# Designing a minibinder against heme oxygenase

The target is heme oxygenase from Lewinellaceae.

Target sequence: MSTSPAILTALRHATRADHQALEEVSLGNKIMDGSLSAPEYRRLIDWQRRSHLVLEPQVAGFQDGNYGYRPRFLAPAAPGQTQVDRAGAVGILYVLEGASLGGSLIYRKLQSNPALAGQGPFTFYRDQADWGLQQWRAFVNFLGRSPFSPADIARATAAAREAFATFRREWTRVP

Starting binder sequence: DAIDELMEALSKFEKNGAKDSKEKQEFKDAAKDVIDQAEDDDDDEDMKPLVDLLKYLLEDEEHIKDAQLFLV

Predicted complex (target, then binder):
Amino acid sequence: MSTSPAILTALRHATRADHQALEEVSLGNKIMDGSLSAPEYRRLIDWQRRSHLVLEPQVAGFQDGNYGYRPRFLAPAAPGQTQVDRAGAVGILYVLEGASLGGSLIYRKLQSNPALAGQGPFTFYRDQADWGLQQWRAFVNFLGRSPFSPADIARATAAAREAFATFRREWTRVP
Amino acid sequence: DAIDELMEALSKFEKNGAKDSKEKQEFKDAAKDVIDQAEDDDDDEDMKPLVDLLKYLLEDEEHIKDAQLFLV
Repeated sequence: MSTSPAILTALRHATRADHQALEEVSLGNKIMDGSLSAPEYRRLIDWQRRSHLVLEPQVAGFQDGNYGYRPRFLAPAAPGQTQVDRAGAVGILYVLEGASLGGSLIYRKLQSNPALAGQGPFTFYRDQADWGLQQWRAFVNFLGRSPFSPADIARATAAAREAFATFRREWTRVP
Repeated sequence: DAIDELMEALSKFEKNGAKDSKEKQEFKDAAKDVIDQAEDDDDDEDMKPLVDLLKYLLEDEEHIKDAQLFLV
């Protein structure tokens, strides 16, 4: 049995309810049961894009050792343009890297859904299937090797909760 | 099919906050079934990323907690 870094444990606990609330209002259940329609897929991707375009600029260019953020929707950016403090960046990154972790499962379900045959190649989720686990492992390793004060942990959890709130606000926003 | 059973087990486990030990074990068993079926079909390269994810979740009790992050 291993132990998680304290900051990771804190992030999991602080955001559990936020994640559950988002899952209840989004189209996740229809991905999982195979009933997602093509218009619903397009809404899902538009929502992912809008949410990432709010969050990604705040962590663009984040690098620490072997871990570096990989943009999902932004073009590759100039180095070193992180717009939020380090602890706040960790909170946002937790949400973004965590969202990518299950991408191989999601991608498999999208590929097998006949209603989506014309919607391929599902690039957002295909990319997550290709590198999401690698990104997550690198991120967790970075958390385990880095010092975080109690103030850093409090800041990171607040930022992670705000990142979930961004996803929720974008879901309800009429385009 | 094994992926459908995995998805049902994951949904139950997540709905109860990822705290129920019976639901956790059912998810782990369903994950093992998917791995076993994929490895029996030796040439299914499209299954490798999913197999890698499931093996990651099964290798450590702390990793299973990250299943709650799926689908954002």

All structures and mutation effects described here are computed predictions, not measurements.

## 1. Lys65 to Ala

This mutant's predicted affinity probably stays level with that of the starting design. In the binder's fourth helix, Lys65 lies against target Arg12, pairing two positive charges. Alanine trades that contact for a backbone hydrogen bond to Arg12, so lost packing may offset relieved repulsion. The starting design remains the current lead.

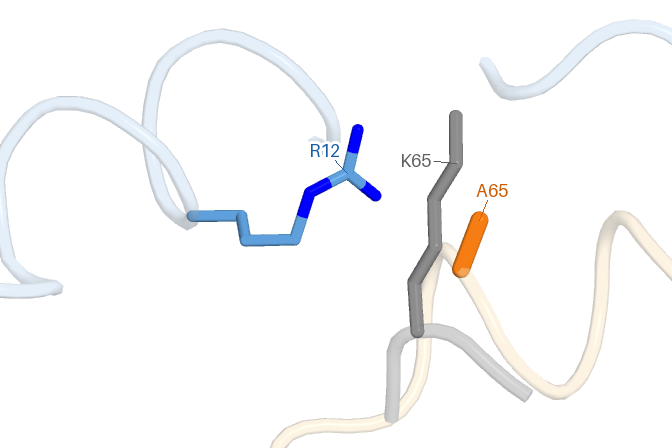
Binder Lys65 to Ala near target Arg12, with the old side chain gray, the new one orange and the target residue blue. The close-ups each come from a single predicted structure, whose polar contacts are dashed; some don't hold up in repeat predictions, and the text doesn't count them.

## 2. Leu10 to His and Glu14 to Ala

As modeled, these first-helix mutations appear to leave binding unaffected. Binder position 10 loses its hydrophobic contact with target Met32. Position 14 loses a backbone hydrogen bond to target Gln20, but also sheds a negative charge near target Glu23. The effects may cancel, and neither mutation is kept.

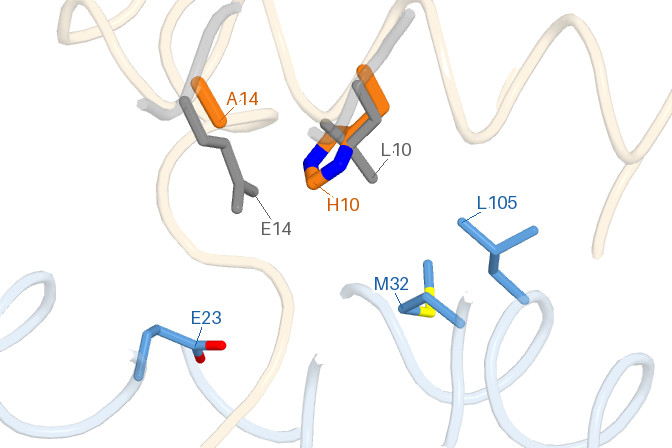
Binder Leu10 to His and Glu14 to Ala, with target Glu23, Met32 and Leu105.

## 3. Glu59 to Gly and Glu62 to Asn

This pair is predicted to leave the design an equally good binder. Two salt bridges disappear, from binder Glu59 to target Arg137 and from binder Glu62 to target Arg12, although Asn62 makes a backbone hydrogen bond with Arg12. Neither bridge seems essential. The current lead is unchanged.

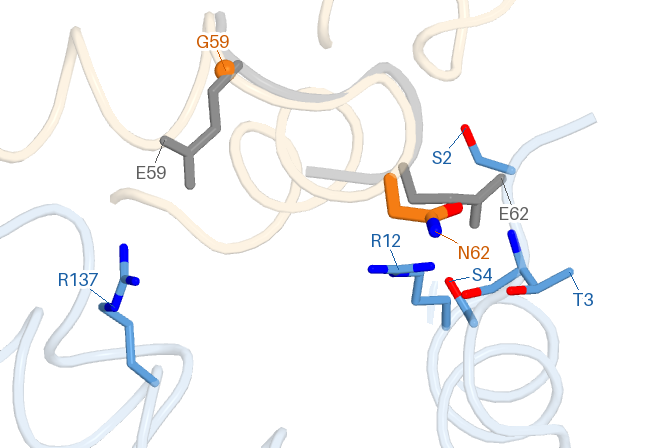
Binder Glu59 to Gly and Glu62 to Asn, with target Ser2, Ser4, Arg12 and Arg137.

## 4. Asp60 to Glu

With this mutation, the binder is expected to hold the target just as firmly. Its loop residue Asp60 hydrogen bonds to target Ser2, which the longer glutamate only grazes. That bond seems dispensable, at least while the charge is preserved. Asp60 stays.

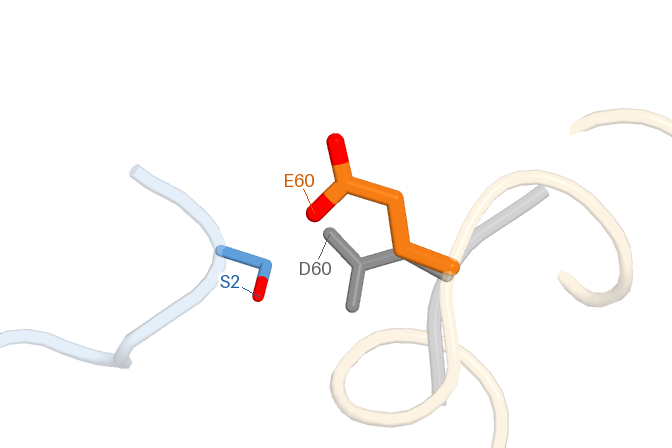
Binder Asp60 to Glu, with target Ser2.

## 5. Glu59 to Arg

This mutant's predicted affinity probably sinks below that of the current lead. The salt bridge to target Arg137 gives way to two neighboring positive charges. Since mutant 3 tolerates losing the bridge, repulsion is the likelier cause. The mutation is dropped.

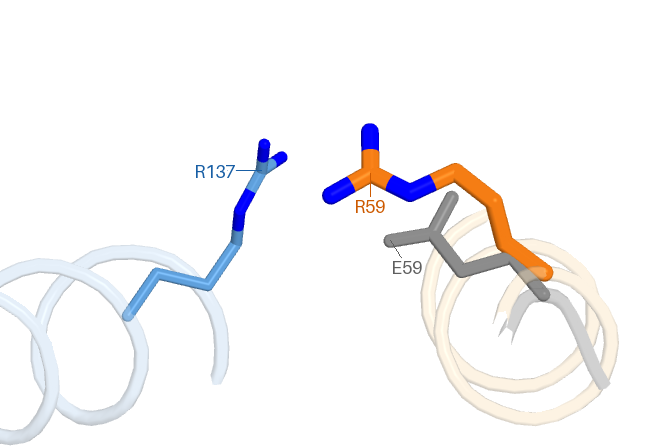
Binder Glu59 to Arg, with target Arg137.

## 6. Ile3 to Tyr and Asp60 to Pro

Modeled together, these mutations appear to impair binding. Binder Tyr3 keeps isoleucine's contact with target Arg108 and hydrogen bonds to the backbone of target Leu105. Pro60 lets go of target Ser2, and binder Glu62 loses its hydrogen bond to target Ser4. Rigid proline may distort the loop, but the two effects cannot be separated. Both mutations are discarded.

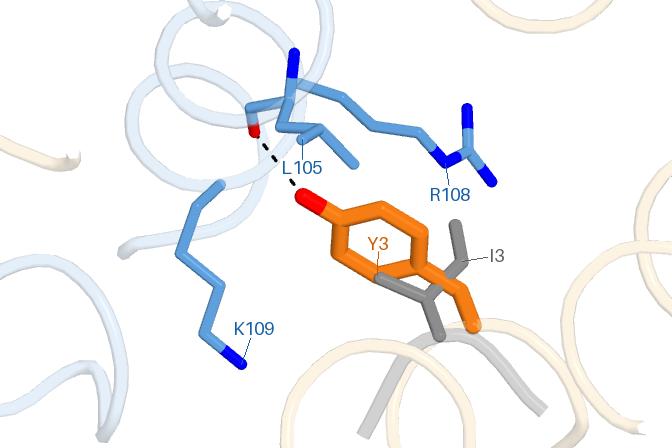
Binder Ile3 to Tyr, with target Leu105, Arg108 and Lys109.

## 7. Leu71 to Thr

Threonine is predicted to make an equally good binder. Like leucine, it rests on target Met32, and it adds contact with target Gly28 and hydrogen bonds to target Glu23. These bonds may only repay the cost of taking polar groups out of water. Leu71 is retained.

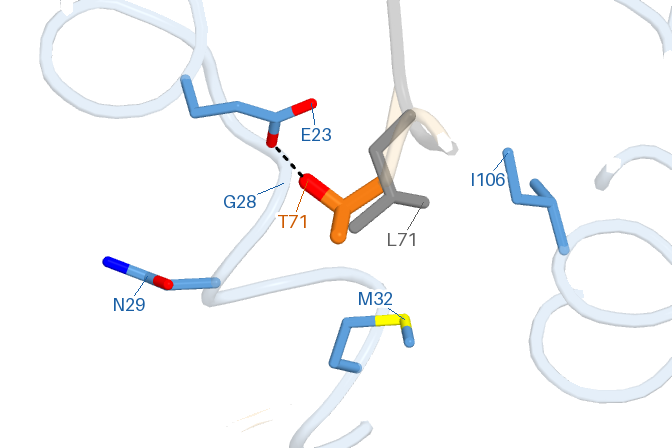
Binder Leu71 to Thr, with target Glu23, Gly28 and Met32.

## 8. Ile3 to Phe and Val72 to Phe

With both phenylalanines, the binder is expected to hold the target more firmly. At the binder's tip, Val72 touches target His19, Leu22 and Phe167. Phe72 leaves His19, keeps the other two, and reaches target Trp47, Ala99 and Phe164, suggesting that the ring fills a hydrophobic pocket better.

Binder Phe3 lies along target Lys109 as well as Arg108, so either mutation could account for the gain. This mutant becomes the current lead.

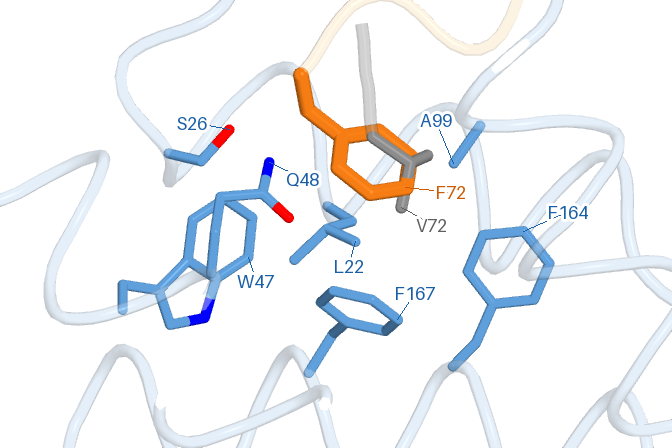
Binder Val72 to Phe, with target Leu22, Trp47, Ala99, Phe164 and Phe167.

## 9. Asp60 to Leu and Gln68 to Glu

This mutant's predicted affinity probably falls far below that of the current lead. Binder Gln68 hydrogen bonds to target His19 and Tyr94. Glutamate loses the His19 bond and sits against target Arg12, Tyr94 and Trp136, where partly burying a charge may be costly.

As in mutant 6, the bonds from binder positions 60 and 62 to target Ser2 and Ser4 also vanish. Either mutation may be responsible, and neither is kept.

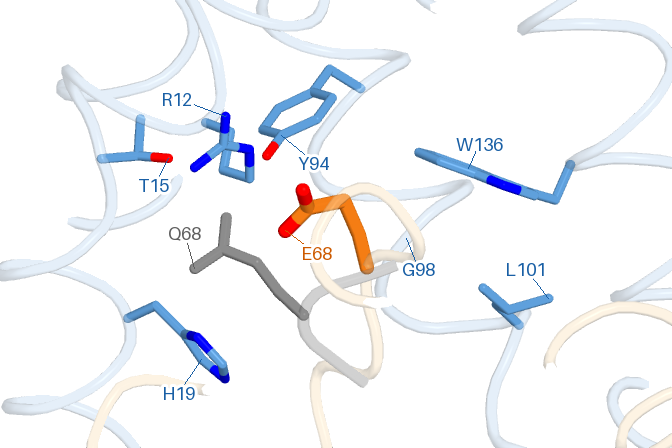
Binder Gln68 to Glu, with target Arg12, His19, Tyr94 and Trp136.

## 10. Ala67 to Ser

The modeled serine appears to leave binding unaffected. Both residues merely brush target Leu101 and Trp136, so the added hydroxyl seems to find no partner. The current lead stands.

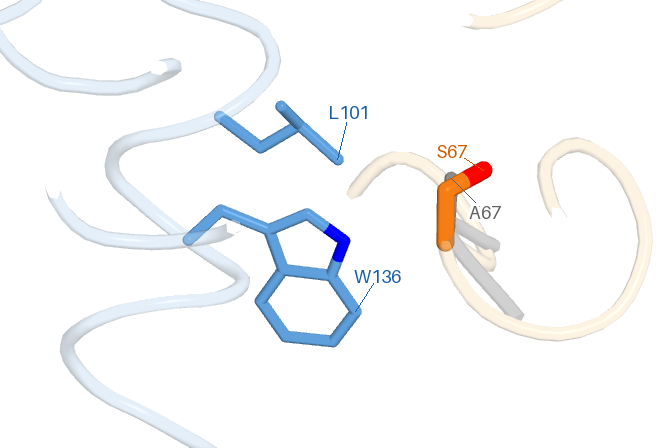
Binder Ala67 to Ser, with target Leu101 and Trp136.

## 11. Pro49 to Glu

This third-helix mutation is predicted to leave the binder no stronger or weaker. Glutamate preserves the contact with target Ala129 but approaches the negative target Asp130. A new salt bridge between binder Asp44 and target Arg108 may compensate. Pro49 stays.

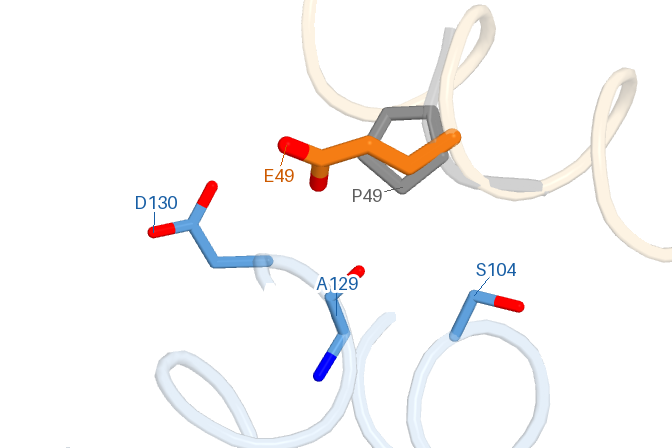
Binder Pro49 to Glu, with target Ser104, Ala129 and Asp130.

## 12. Lys65 to Tyr

With tyrosine here, the binder is expected to hold the target less firmly. In the current lead, Lys65 lies against target Arg12 and shares a backbone hydrogen bond with it, whereas tyrosine only skims target Arg12 and Arg16. Binder Asp66 also loses contact with target Ser4 and Leu8. Although salt bridges form elsewhere, the bulky ring may unseat this helix. The mutation is dropped.

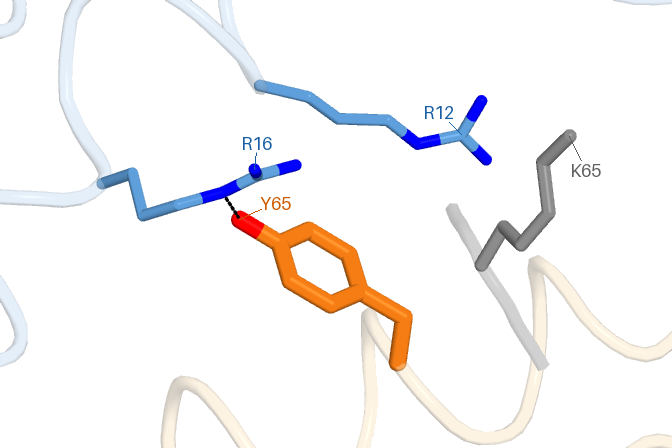
Binder Lys65 to Tyr, with target Arg12 and Arg16.

## 13. Leu50 to Ile

Isoleucine is predicted to make the design a stronger binder. In the current lead, Leu50 of the third helix contacts only target Leu105. Ile50 also meets target Ser104 and Arg108, and binder Asp44 gains a salt bridge to Arg108. The two side chains are isomers, so branching nearer the backbone plausibly fits this target helix better. The mutation joins the current lead.

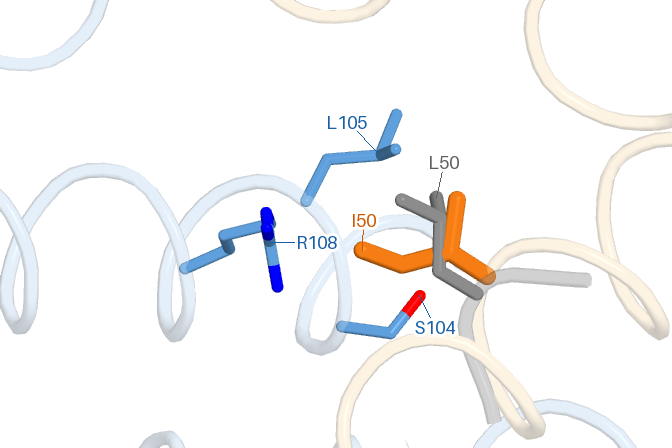
Binder Leu50 to Ile, with target Ser104, Leu105 and Arg108.

## 14. Ser11 to Ala and Phe70 to Met

This mutant's predicted affinity probably matches that of the current lead. Binder position 11 hardly reaches target Met32 either way. Phe70 makes only glancing contacts in the current lead, while flexible Met70 settles against target His19, Tyr94, Gly98, Ala99 and Phe164. The contacts do not explain the lack of gain. Neither mutation is kept.

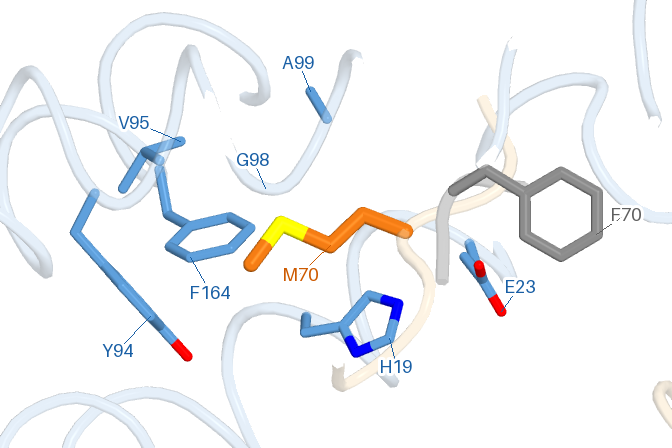
Binder Phe70 to Met, with target His19, Tyr94, Gly98, Ala99 and Phe164.

## 15. Lys65 to Ala

Modeled again, now in the current lead, this mutation appears to leave binding unaffected. Simple packing replaces the backbone hydrogen bond to target Arg12. This suggests that tyrosine's penalty comes from its bulk more than from losing lysine. Lys65 stays.

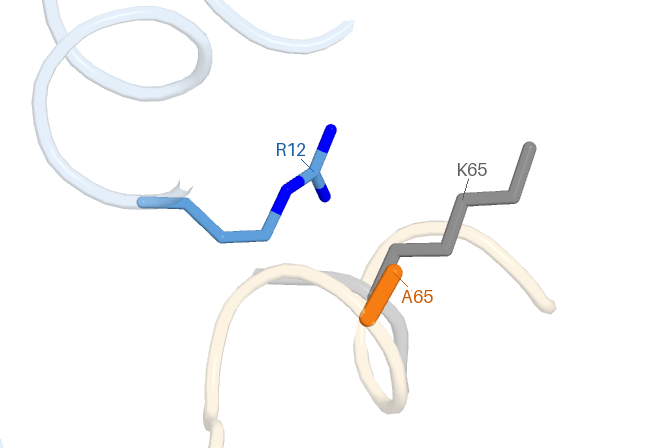
Binder Lys65 to Ala, with target Arg12.

## What the predictions favor

The best design overall carries Ile3 to Phe, Leu50 to Ile and Val72 to Phe. It is predicted to bind better than the starting design, with a confidently modeled interface.

Final binder sequence: DAFDELMEALSKFEKNGAKDSKEKQEFKDAAKDVIDQAEDDDDDEDMKPIVDLLKYLLEDEEHIKDAQLFLF

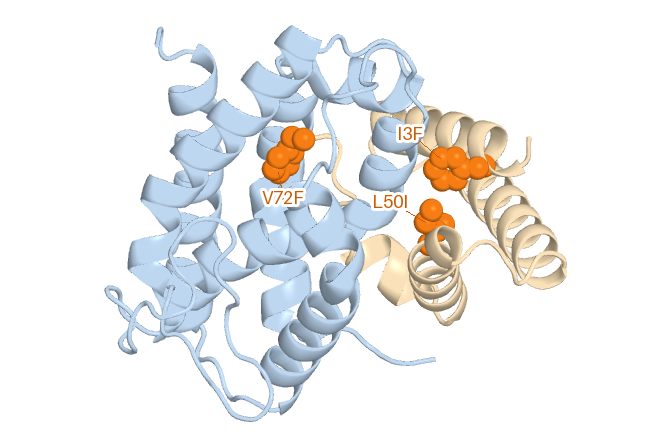
The final complex, with the target pale blue, the binder pale orange and the mutated side chains as orange spheres.

The predictions favor well-fitted hydrophobic side chains in two regions. Binder Phe3 and the β-branched Ile50, alongside Met7, Met47 and Leu53, cover the target helix from Leu101 to Lys109. Binder Phe72 occupies the pocket lined by target Leu22, Trp47, Phe164 and Phe167, although the two phenylalanines are supported only as a pair. Binder Tyr56, never varied, adds contact with target Trp136 and Arg137.

Among the binder's polar positions, the predictions favor keeping an acidic residue at 60 and glutamine at 68, with the caution that the losses there come from double mutants. They disfavor a positive charge at 59, facing target Arg137, and a bulky ring at 65, beside target Arg12.